A phenylalanine sits on a strand of the target, a bacterial IS200/IS605 family transposase, with tyrosines nearby on either side. An 87-residue minibinder lays a strand and a helix against this site. None of the binders here has been made or tested, so their structures and binding effects are all predictions.

Target sequence: MAGTYSQIYIHVVFAVKGRENLIHAAWKNELYSYIAGIINLKDQKAIIINGYTDHIHCFVGLKPSMAIADLVRDIKNNSSKFVNERRWVKGKFQWQEGYGAFSYGHSQIDRVYNYILNQEEHHRKKSFKEEYFDFLKKYEIAHDQKYLFDWIE

Starting binder: GLEVRIRVRGGRIRLDLSYEDDEGEILTGEFHFYDPDEEDEEIEIEIESDNVTEDQFIDLLYELTEYFVSGELTLETILAVLEELLQ

Computed backbone of the complex, before any changes:
């Protein structure tokens, strides 16, 4: 019998430095294609790349031998260099330090794929500020961030 | 069930999340970011719960992602989101 492959599916997210809205519609798809190219050259499977004006989502089929942190570093380093070489942005384009990465099984692929596919519609309909204010109202949490850290102790 | 670990050292925050269902399938998430307001802190927090469903875990990851991309993911907002989930 042919062997069975374990496929790791990761969703990676990272944002523009300072969350500036720098990713313009005129070149975003060229950037997404370039990121997919970086992933494929590392022998990983780029499933979907999408995002909004200030962040990128990557959905990747990952081989077990590939460290997620190394892949994210390669994506961020090469894609920021690409944007700067194209001179699409005035000044220096940079990604924000940090990332999110999520590991999924085969059964979650469709849900994650659709979440990433619909990024433009999601952010157009509801801004993060609206979602954050709805959260605070629901739980009557004080808006003064100065006192929130008392809970951490 | 849900397992969460938050590690803060020198302003660097690592948030690790996992969920194991009744059949042993595991979902994970991690966030790495910097928060200058936490530069003087060294903190480790672990949280576990058996009362979280798979759908709730995935919704948690999406909510944390939205905080992350907006620049609003902090130790305080992580704990607030988790408190809401675990009520």
């Amino acid at each position: 019998m042919a062997g069975t492959y374990s496929q790791i599916y990761i969703h990676v997210v990272f944002a523009v430095k300072g969350r500036e809205n720098l990713i313009h519609a005129a070149w975003k798809n060229e950037l997404y294609s370039y990121i997919a190219g970086i992933i494929n050259l590392k022998d990983q499977k780029a499933i979907i790349i999408n995002g909004y004006t200030d962040h990128i989502h990557c959905f990747v089929g990952l081989k077990p031998s590939m460290a997620i942190a190394d892949l994210v570093r390669d994506i961020k380093n090469n894609s920021s260099k690409f944007v700067n070489e194209r001179r699409w942005v005035k000044g220096k384009f940079q990604w924000q330090e940090g990332y999110g990465a999520f590991s999924y099984g085969h059964s979650q692929i469709d849900r994650v794929y659709n979440y990433i596919l619909n990024q433009e519609e999601h952010h157009r309909k509801k801004s993060f500020k609206e979602e954050y204010f709805d959260f605070l109202k629901k739980y009557e949490i004080a808006h003064d961030q100065k006192y929130l850290f008392d809970w951490i102790e | 069930g849900l397992e969460v670990r938050i590690r803060v050292r020198g302003g660097r925050i690592r948030l690790d999340l996992s969920y194991e269902d009744d059949e042993g399938e595991i979902l994970t998430g991690e966030f790495h970011f910097y928060d200058p307001d936490e530069e003087d802190e060294e903190i480790e927090i672990e949280i576990e719960s058996d009362n979280v469903t798979e759908d709730q875990f995935i919704d948690l990851l999406y909510e944390l992602t939205e905080y992350f991309v907006s620049g609003e993911l902090t130790l305080e907002t992580i704990l607030a989101v988790l408190e809401e989930l675990l009520q």

The binder's third strand pairs backbone to backbone with the target: its T28, E30 and H32 meet the target's S103, A101 and Y99. The binder's F31 and L61 rest on that phenylalanine, F102, while its first helix also reaches the target's Q108, R111 and Y115. Each mutant is made from the best design so far, the incumbent, and compared with it.

## Mutant 1: V69Q

Problem: What does glutamine do in place of V69, in the binder's first helix?

Solution: Computed binding goes down sharply. Valine lies against the target's H55, whereas the mutant cannot be placed with confidence. A longer, polar side chain may fit poorly here.

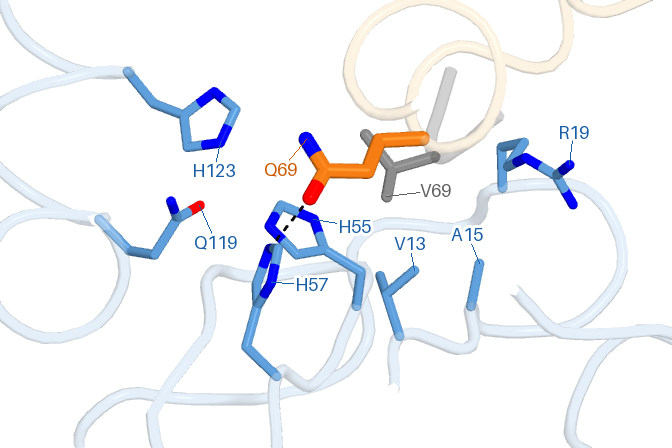
V69Q, with the old side chain gray, the new one orange, and target residues including R19, H55 and H57 blue. In every panel, a dashed line is a polar contact in that particular model; the text goes by what most predictions agree on, which may be fewer bonds.

## Mutant 2: E25D and L75S

Problem: What comes of pairing E25D in the third strand with L75S in the second helix?

Solution: The score is about level, so the incumbent stays. E25 only grazes the target, and D25, L75 and S75 make no lasting contact. The binder's H32 loses a hydrogen bond to target Y99, and its F68 leaves target F14, at no evident cost.

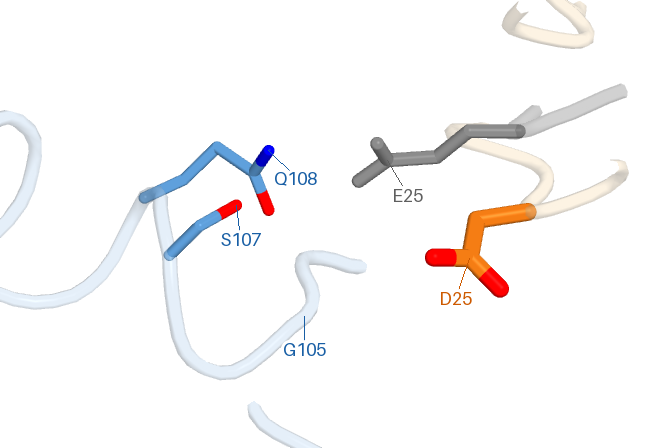
E25D beside the target's G105, S107 and Q108.

## Mutant 3: L27M

Problem: How does methionine compare with leucine at binder strand position 27?

Solution: Computed binding hardly moves, and leucine stays. The side chain trades the target's Q108 for Y104, perhaps exchanging one packing contact for an equivalent one.

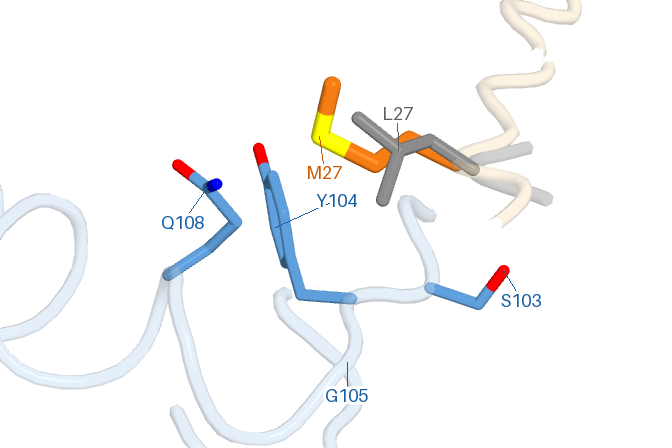
L27M with the target's S103, Y104, G105 and Q108.

## Mutant 4: L61Y

Problem: What happens when L61, in the binder's first helix, becomes tyrosine?

Solution: The mutant is inferior by the score. Leucine nestles against the target's F102 and Y104. Tyrosine gives up Y104, reaches A101 and hydrogen-bonds to H11, but the binder shifts and its F31 comes off target F102. The ring may be too bulky.

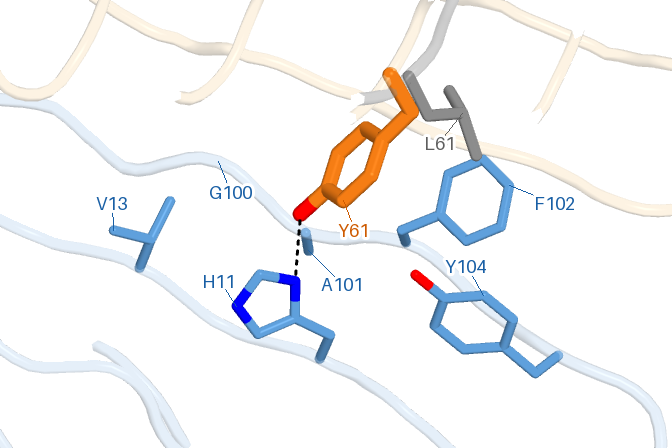
L61Y among the target's H11, A101, F102 and Y104.

## Mutant 5: T28I

Problem: Does isoleucine suit position 28 of the binder's pairing strand?

Solution: Computed binding goes down. The backbone still pairs with the target's S103, but the binder sits differently. Isoleucine keeps threonine's branching, so its extra bulk or missing hydroxyl may be responsible.

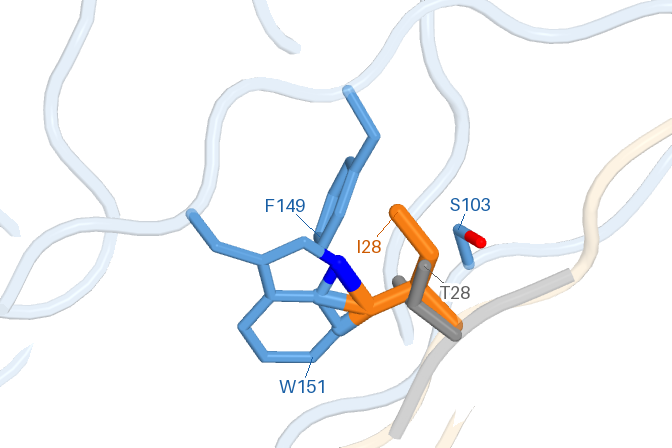
T28I at the target's S103, with the old binder overlaid on the new pose.

## Mutant 6: F33N

Problem: What if the binder's F33, farther along that strand, becomes asparagine?

Solution: The two score about alike, and the incumbent stands. Phenylalanine only brushes the target's E97 and G98, as does asparagine, which also skims R19. The ring apparently adds little to the interface.

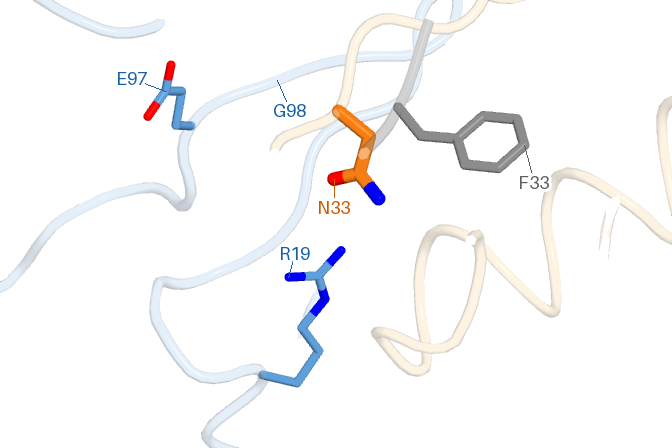
F33N near the target's R19, E97 and G98.

## Mutant 7: Y34P

Problem: How does proline fare in place of the binder's neighboring Y34?

Solution: Computed binding goes up greatly, and Y34P is carried forward. Tyrosine hardly reaches the target's E97, while proline settles against it. The binder's I58 also gains target Y104, although its H32 loses a hydrogen bond to target Y99 and its F68 leaves target F14. Proline restricts the backbone and may hold this part of the strand in a favorable shape.

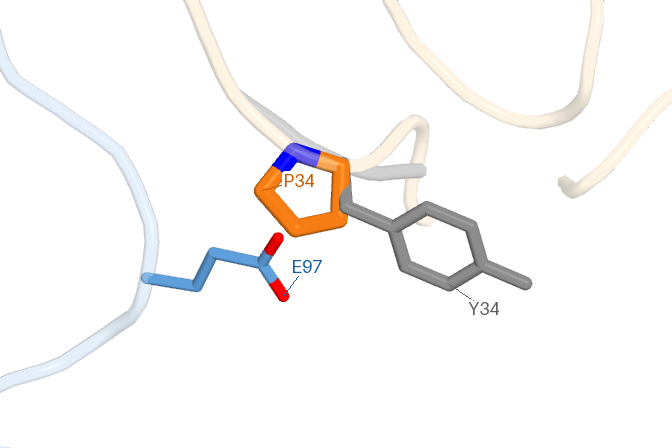
Y34P next to the target's E97.

## Mutant 8: F68W

Problem: What does tryptophan do at position 68 of the binder's first helix?

Solution: By the score, it is inferior. It keeps phenylalanine's contacts with the target's V13, G98 and Y99 and the backbone bond to R19, and adds packing against R19. Target Y99 loses packing from the binder's H32 but gains a hydrogen bond from its E30. These exchanges do not clearly explain the decline.

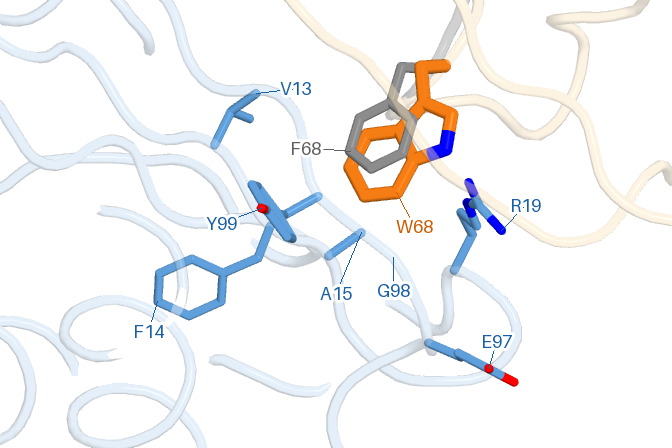
F68W amid the target's V13, R19, G98 and Y99.

## Mutant 9: L61F

Problem: How does phenylalanine, a ring without the hydroxyl, do at binder position 61?

Solution: Computed binding drops steeply. The ring keeps the target's F102 and Y104 and adds H11, but the binder's I58 loses Y104. New hydrogen bonds from the binder's E25 and E30 do not compensate. As with tyrosine, bulk may disturb the neighboring packing.

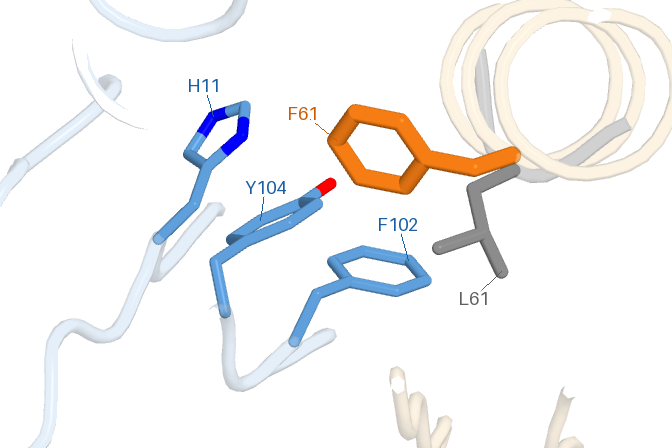
L61F with the target's H11, F102 and Y104.

## Mutant 10: I26V and E66D

Problem: What follows from shortening two binder side chains, with I26V in the third strand and E66D in the first helix?

Solution: The pair is superior by the score, and both join the incumbent. Position 26 has no stable target contact either way. By now E66 hydrogen-bonds to the target's Y115 and H122 and leans on H122 and K126; aspartate keeps just the H122 bond and the K126 packing. The contacts do not explain the gain, and neither mutation can be credited alone.

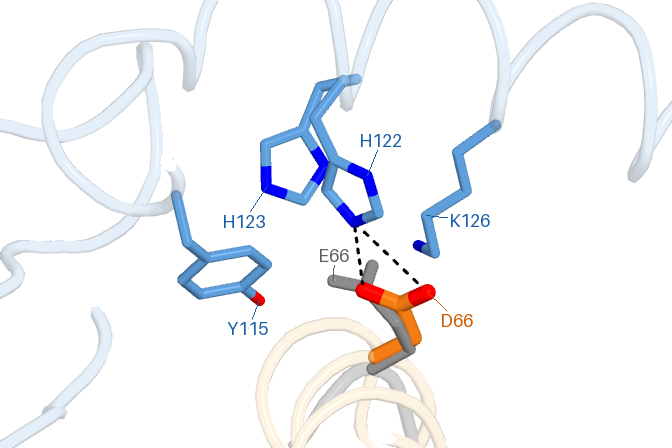
E66D beside the target's Y115, H122, H123 and K126.

## Mutant 11: H32V

Problem: What is the effect of valine at binder strand position 32?

Solution: Computed binding holds about steady, so histidine remains. Valine keeps the backbone pairing with the target's Y99 and adds packing there, suggesting that the backbone matters most at this position.

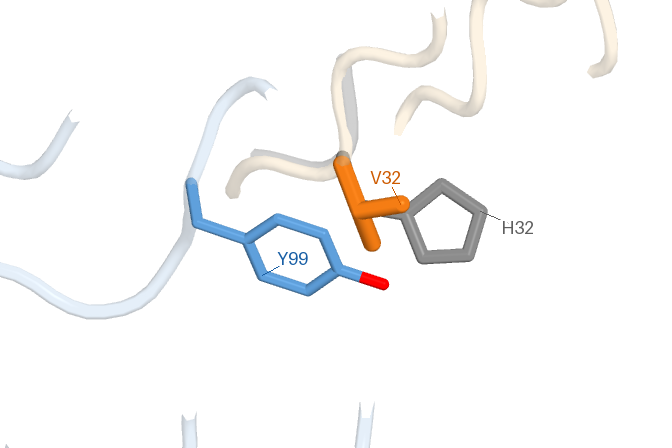
H32V alongside the target's Y99.

## Mutant 12: I58D

Problem: What happens when I58, in the binder's first helix, becomes a charged aspartate?

Solution: The mutant is far inferior by the score. Isoleucine touches the target's Y104 and R111. Aspartate forms a salt bridge with R111 but abandons Y104, while the binder's D59 loses its own R111 bridge and its E25 loses a bond to target Q108. Hydrophobic packing seems to be sacrificed merely to relocate a salt bridge.

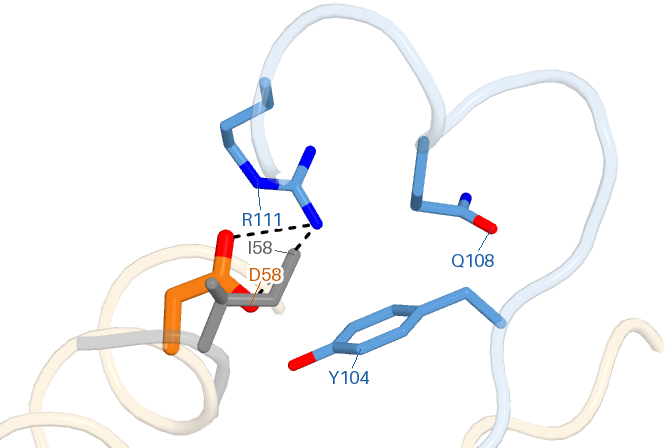
I58D with the target's Y104, Q108 and R111.

## Mutant 13: L61Y

Problem: How does tyrosine at position 61 behave in the current incumbent?

Solution: Computed binding goes down a long way. Tyrosine again trades the target's Y104 for A101. The binder's L27 and F57 gain target F102 while its F31 loses it, and its E25 and L27 let go of target Q108. Every aromatic tried here points to a space better sized for leucine.

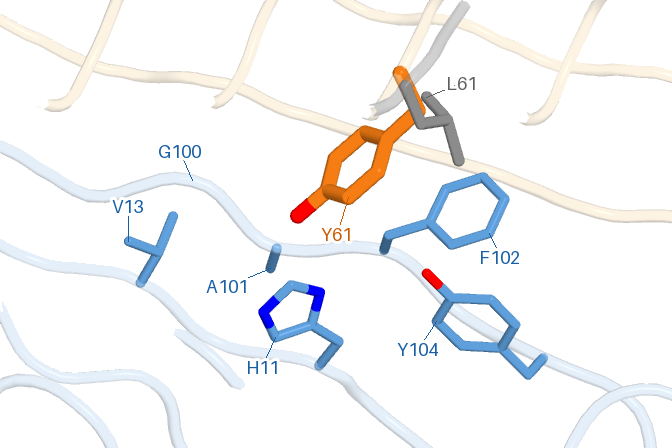
L61Y near the target's H11, A101, F102 and Y104.

## Mutant 14: A80S

Problem: Does A80S, in the binder's second helix, make a difference?

Solution: The score is essentially unchanged, and alanine stays. Neither residue engages the target consistently.

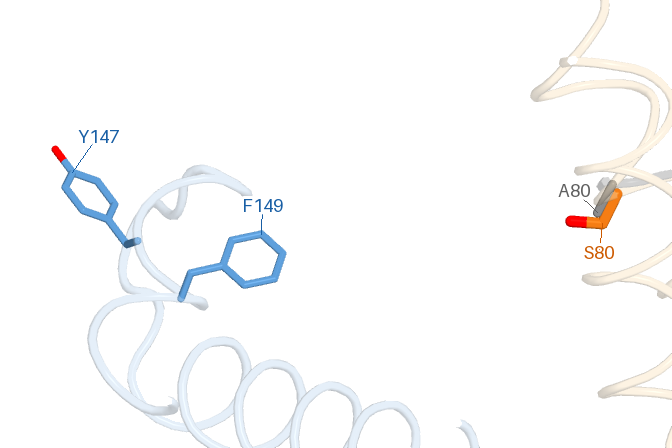
A80S and the target's Y147 and F149.

## Mutant 15: E83D

Problem: What about E83D in the same helix?

Solution: Computed binding is much the same, and the mutation is left behind. Both acids lack a lasting target contact, so shortening one probably changes little.

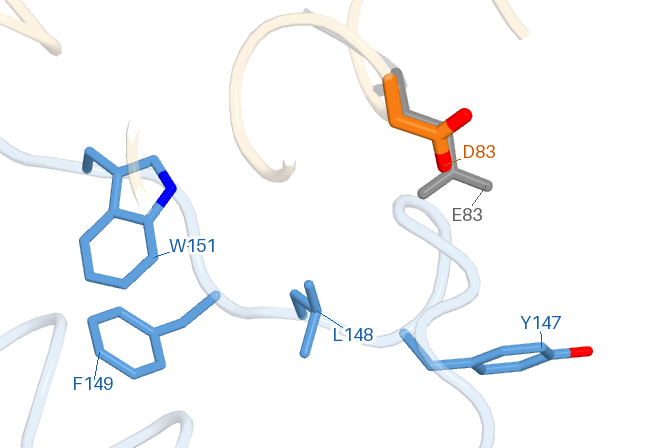
E83D and the target's Y147, L148, F149 and W151.

## Mutant 16: T28N

Problem: How does another polar residue, asparagine, do in place of the binder's T28?

Solution: It is markedly inferior by the score. Both residues bond to the target's S103 through backbone and side chain, so the contacts offer no explanation. Threonine may combine small size, a hydroxyl and a preference for strands in a way that neither asparagine nor isoleucine matches.

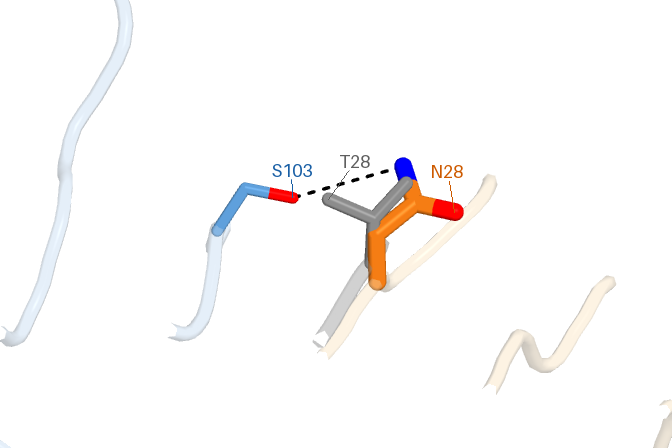
T28N opposite the target's S103.

## Mutant 17: L27S and L86W

Problem: What results from L27S in the third strand together with L86W in the second helix?

Solution: Computed binding falls heavily. Serine keeps the target's Y104 and bonds to the backbone of G105, but loses leucine's contact with Q108. The binder shifts, and its E25 also loses Q108. Position 86 has no regular target contact either way, which makes L27S the likelier cause, though the pair cannot prove it.

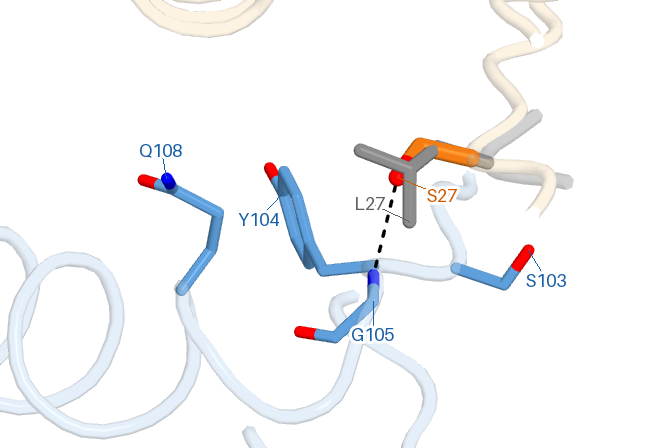
L27S with the target's S103, Y104, G105 and Q108.

## Mutant 18: Y62F

Problem: What does removing the hydroxyl from Y62, in the binder's first helix, do?

Solution: Computed binding goes up, and Y62F enters the incumbent. The ring still lies against the target's Y115 and now reaches V112, plausibly because a less polar ring suits that patch. The binder's D66 gains a hydrogen bond to target Y115, its I58 moves from target Y104 to Q108, and its E25 loses the bond to Q108.

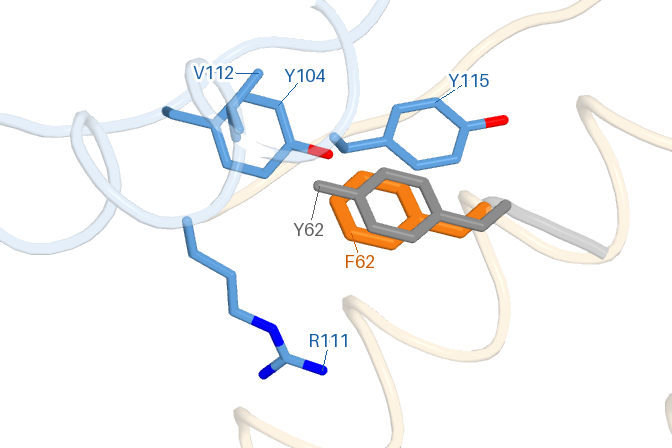
Y62F among the target's Y104, R111, V112 and Y115.

## Mutant 19: T28V and D66S

Problem: How do T28V in the pairing strand and D66S in the first helix fare together?

Solution: The score marks them inferior, and neither is kept. Valine preserves the backbone bonds to the target's S103 but lacks threonine's side-chain bond. Serine loses aspartate's bonds to the target's Y115 and H122. The binder's E30 also loses packing on target A101, and its V69 a backbone bond to target R19. Either mutation, or both, could be responsible.

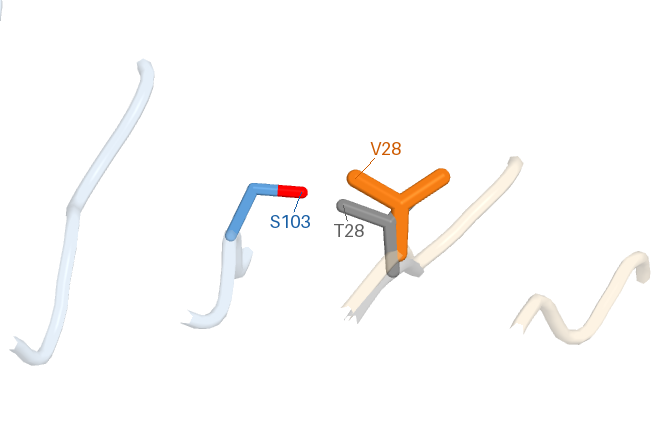
T28V at the target's S103, with the old binder superimposed on the new pose.

## What this target wants

The best design overall is mutant 18, carrying I26V, Y34P, Y62F and E66D. Its computed binding is far above that of the start, and its interface is predicted with confidence.

Final binder: GLEVRIRVRGGRIRLDLSYEDDEGEVLTGEFHFPDPDEEDEEIEIEIESDNVTEDQFIDLLFELTDYFVSGELTLETILAVLEELLQ

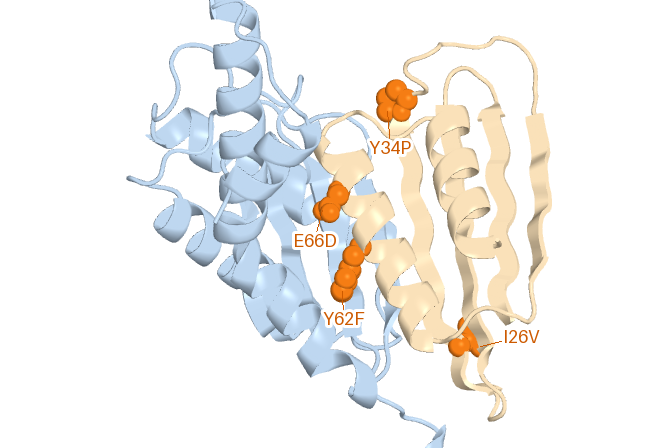
The final complex, with the target pale blue, the binder pale orange and side chains that differ from the start as orange spheres.

The predictions favor a binder strand that pairs with the target's S103, A101 and Y99 through positions 28, 30 and 32. Threonine is preferred at 28, while 32 accepts histidine or valine. Along the same strand they favor leucine or methionine at 27 and proline at 34, against target E97, with the binder's F31 staying on target F102.

On the binder's first helix, they favor hydrophobic side chains of matched size: isoleucine at 58, leucine at 61 against target F102 and Y104, phenylalanine at 62 against target V112 and Y115, phenylalanine at 68 and valine at 69. Acids border this patch, with the binder's D55 and D59 meeting target R111 and its D66 meeting target Y115 and H122, although their separate contributions are untested.

The predictions argue against aromatic rings at binder position 61, tryptophan at 68, aspartate at 58 and glutamine at 69. The single mutations in the second helix make little difference, and a new hydrogen bond or salt bridge is no assurance of better computed binding when existing packing is lost along the way.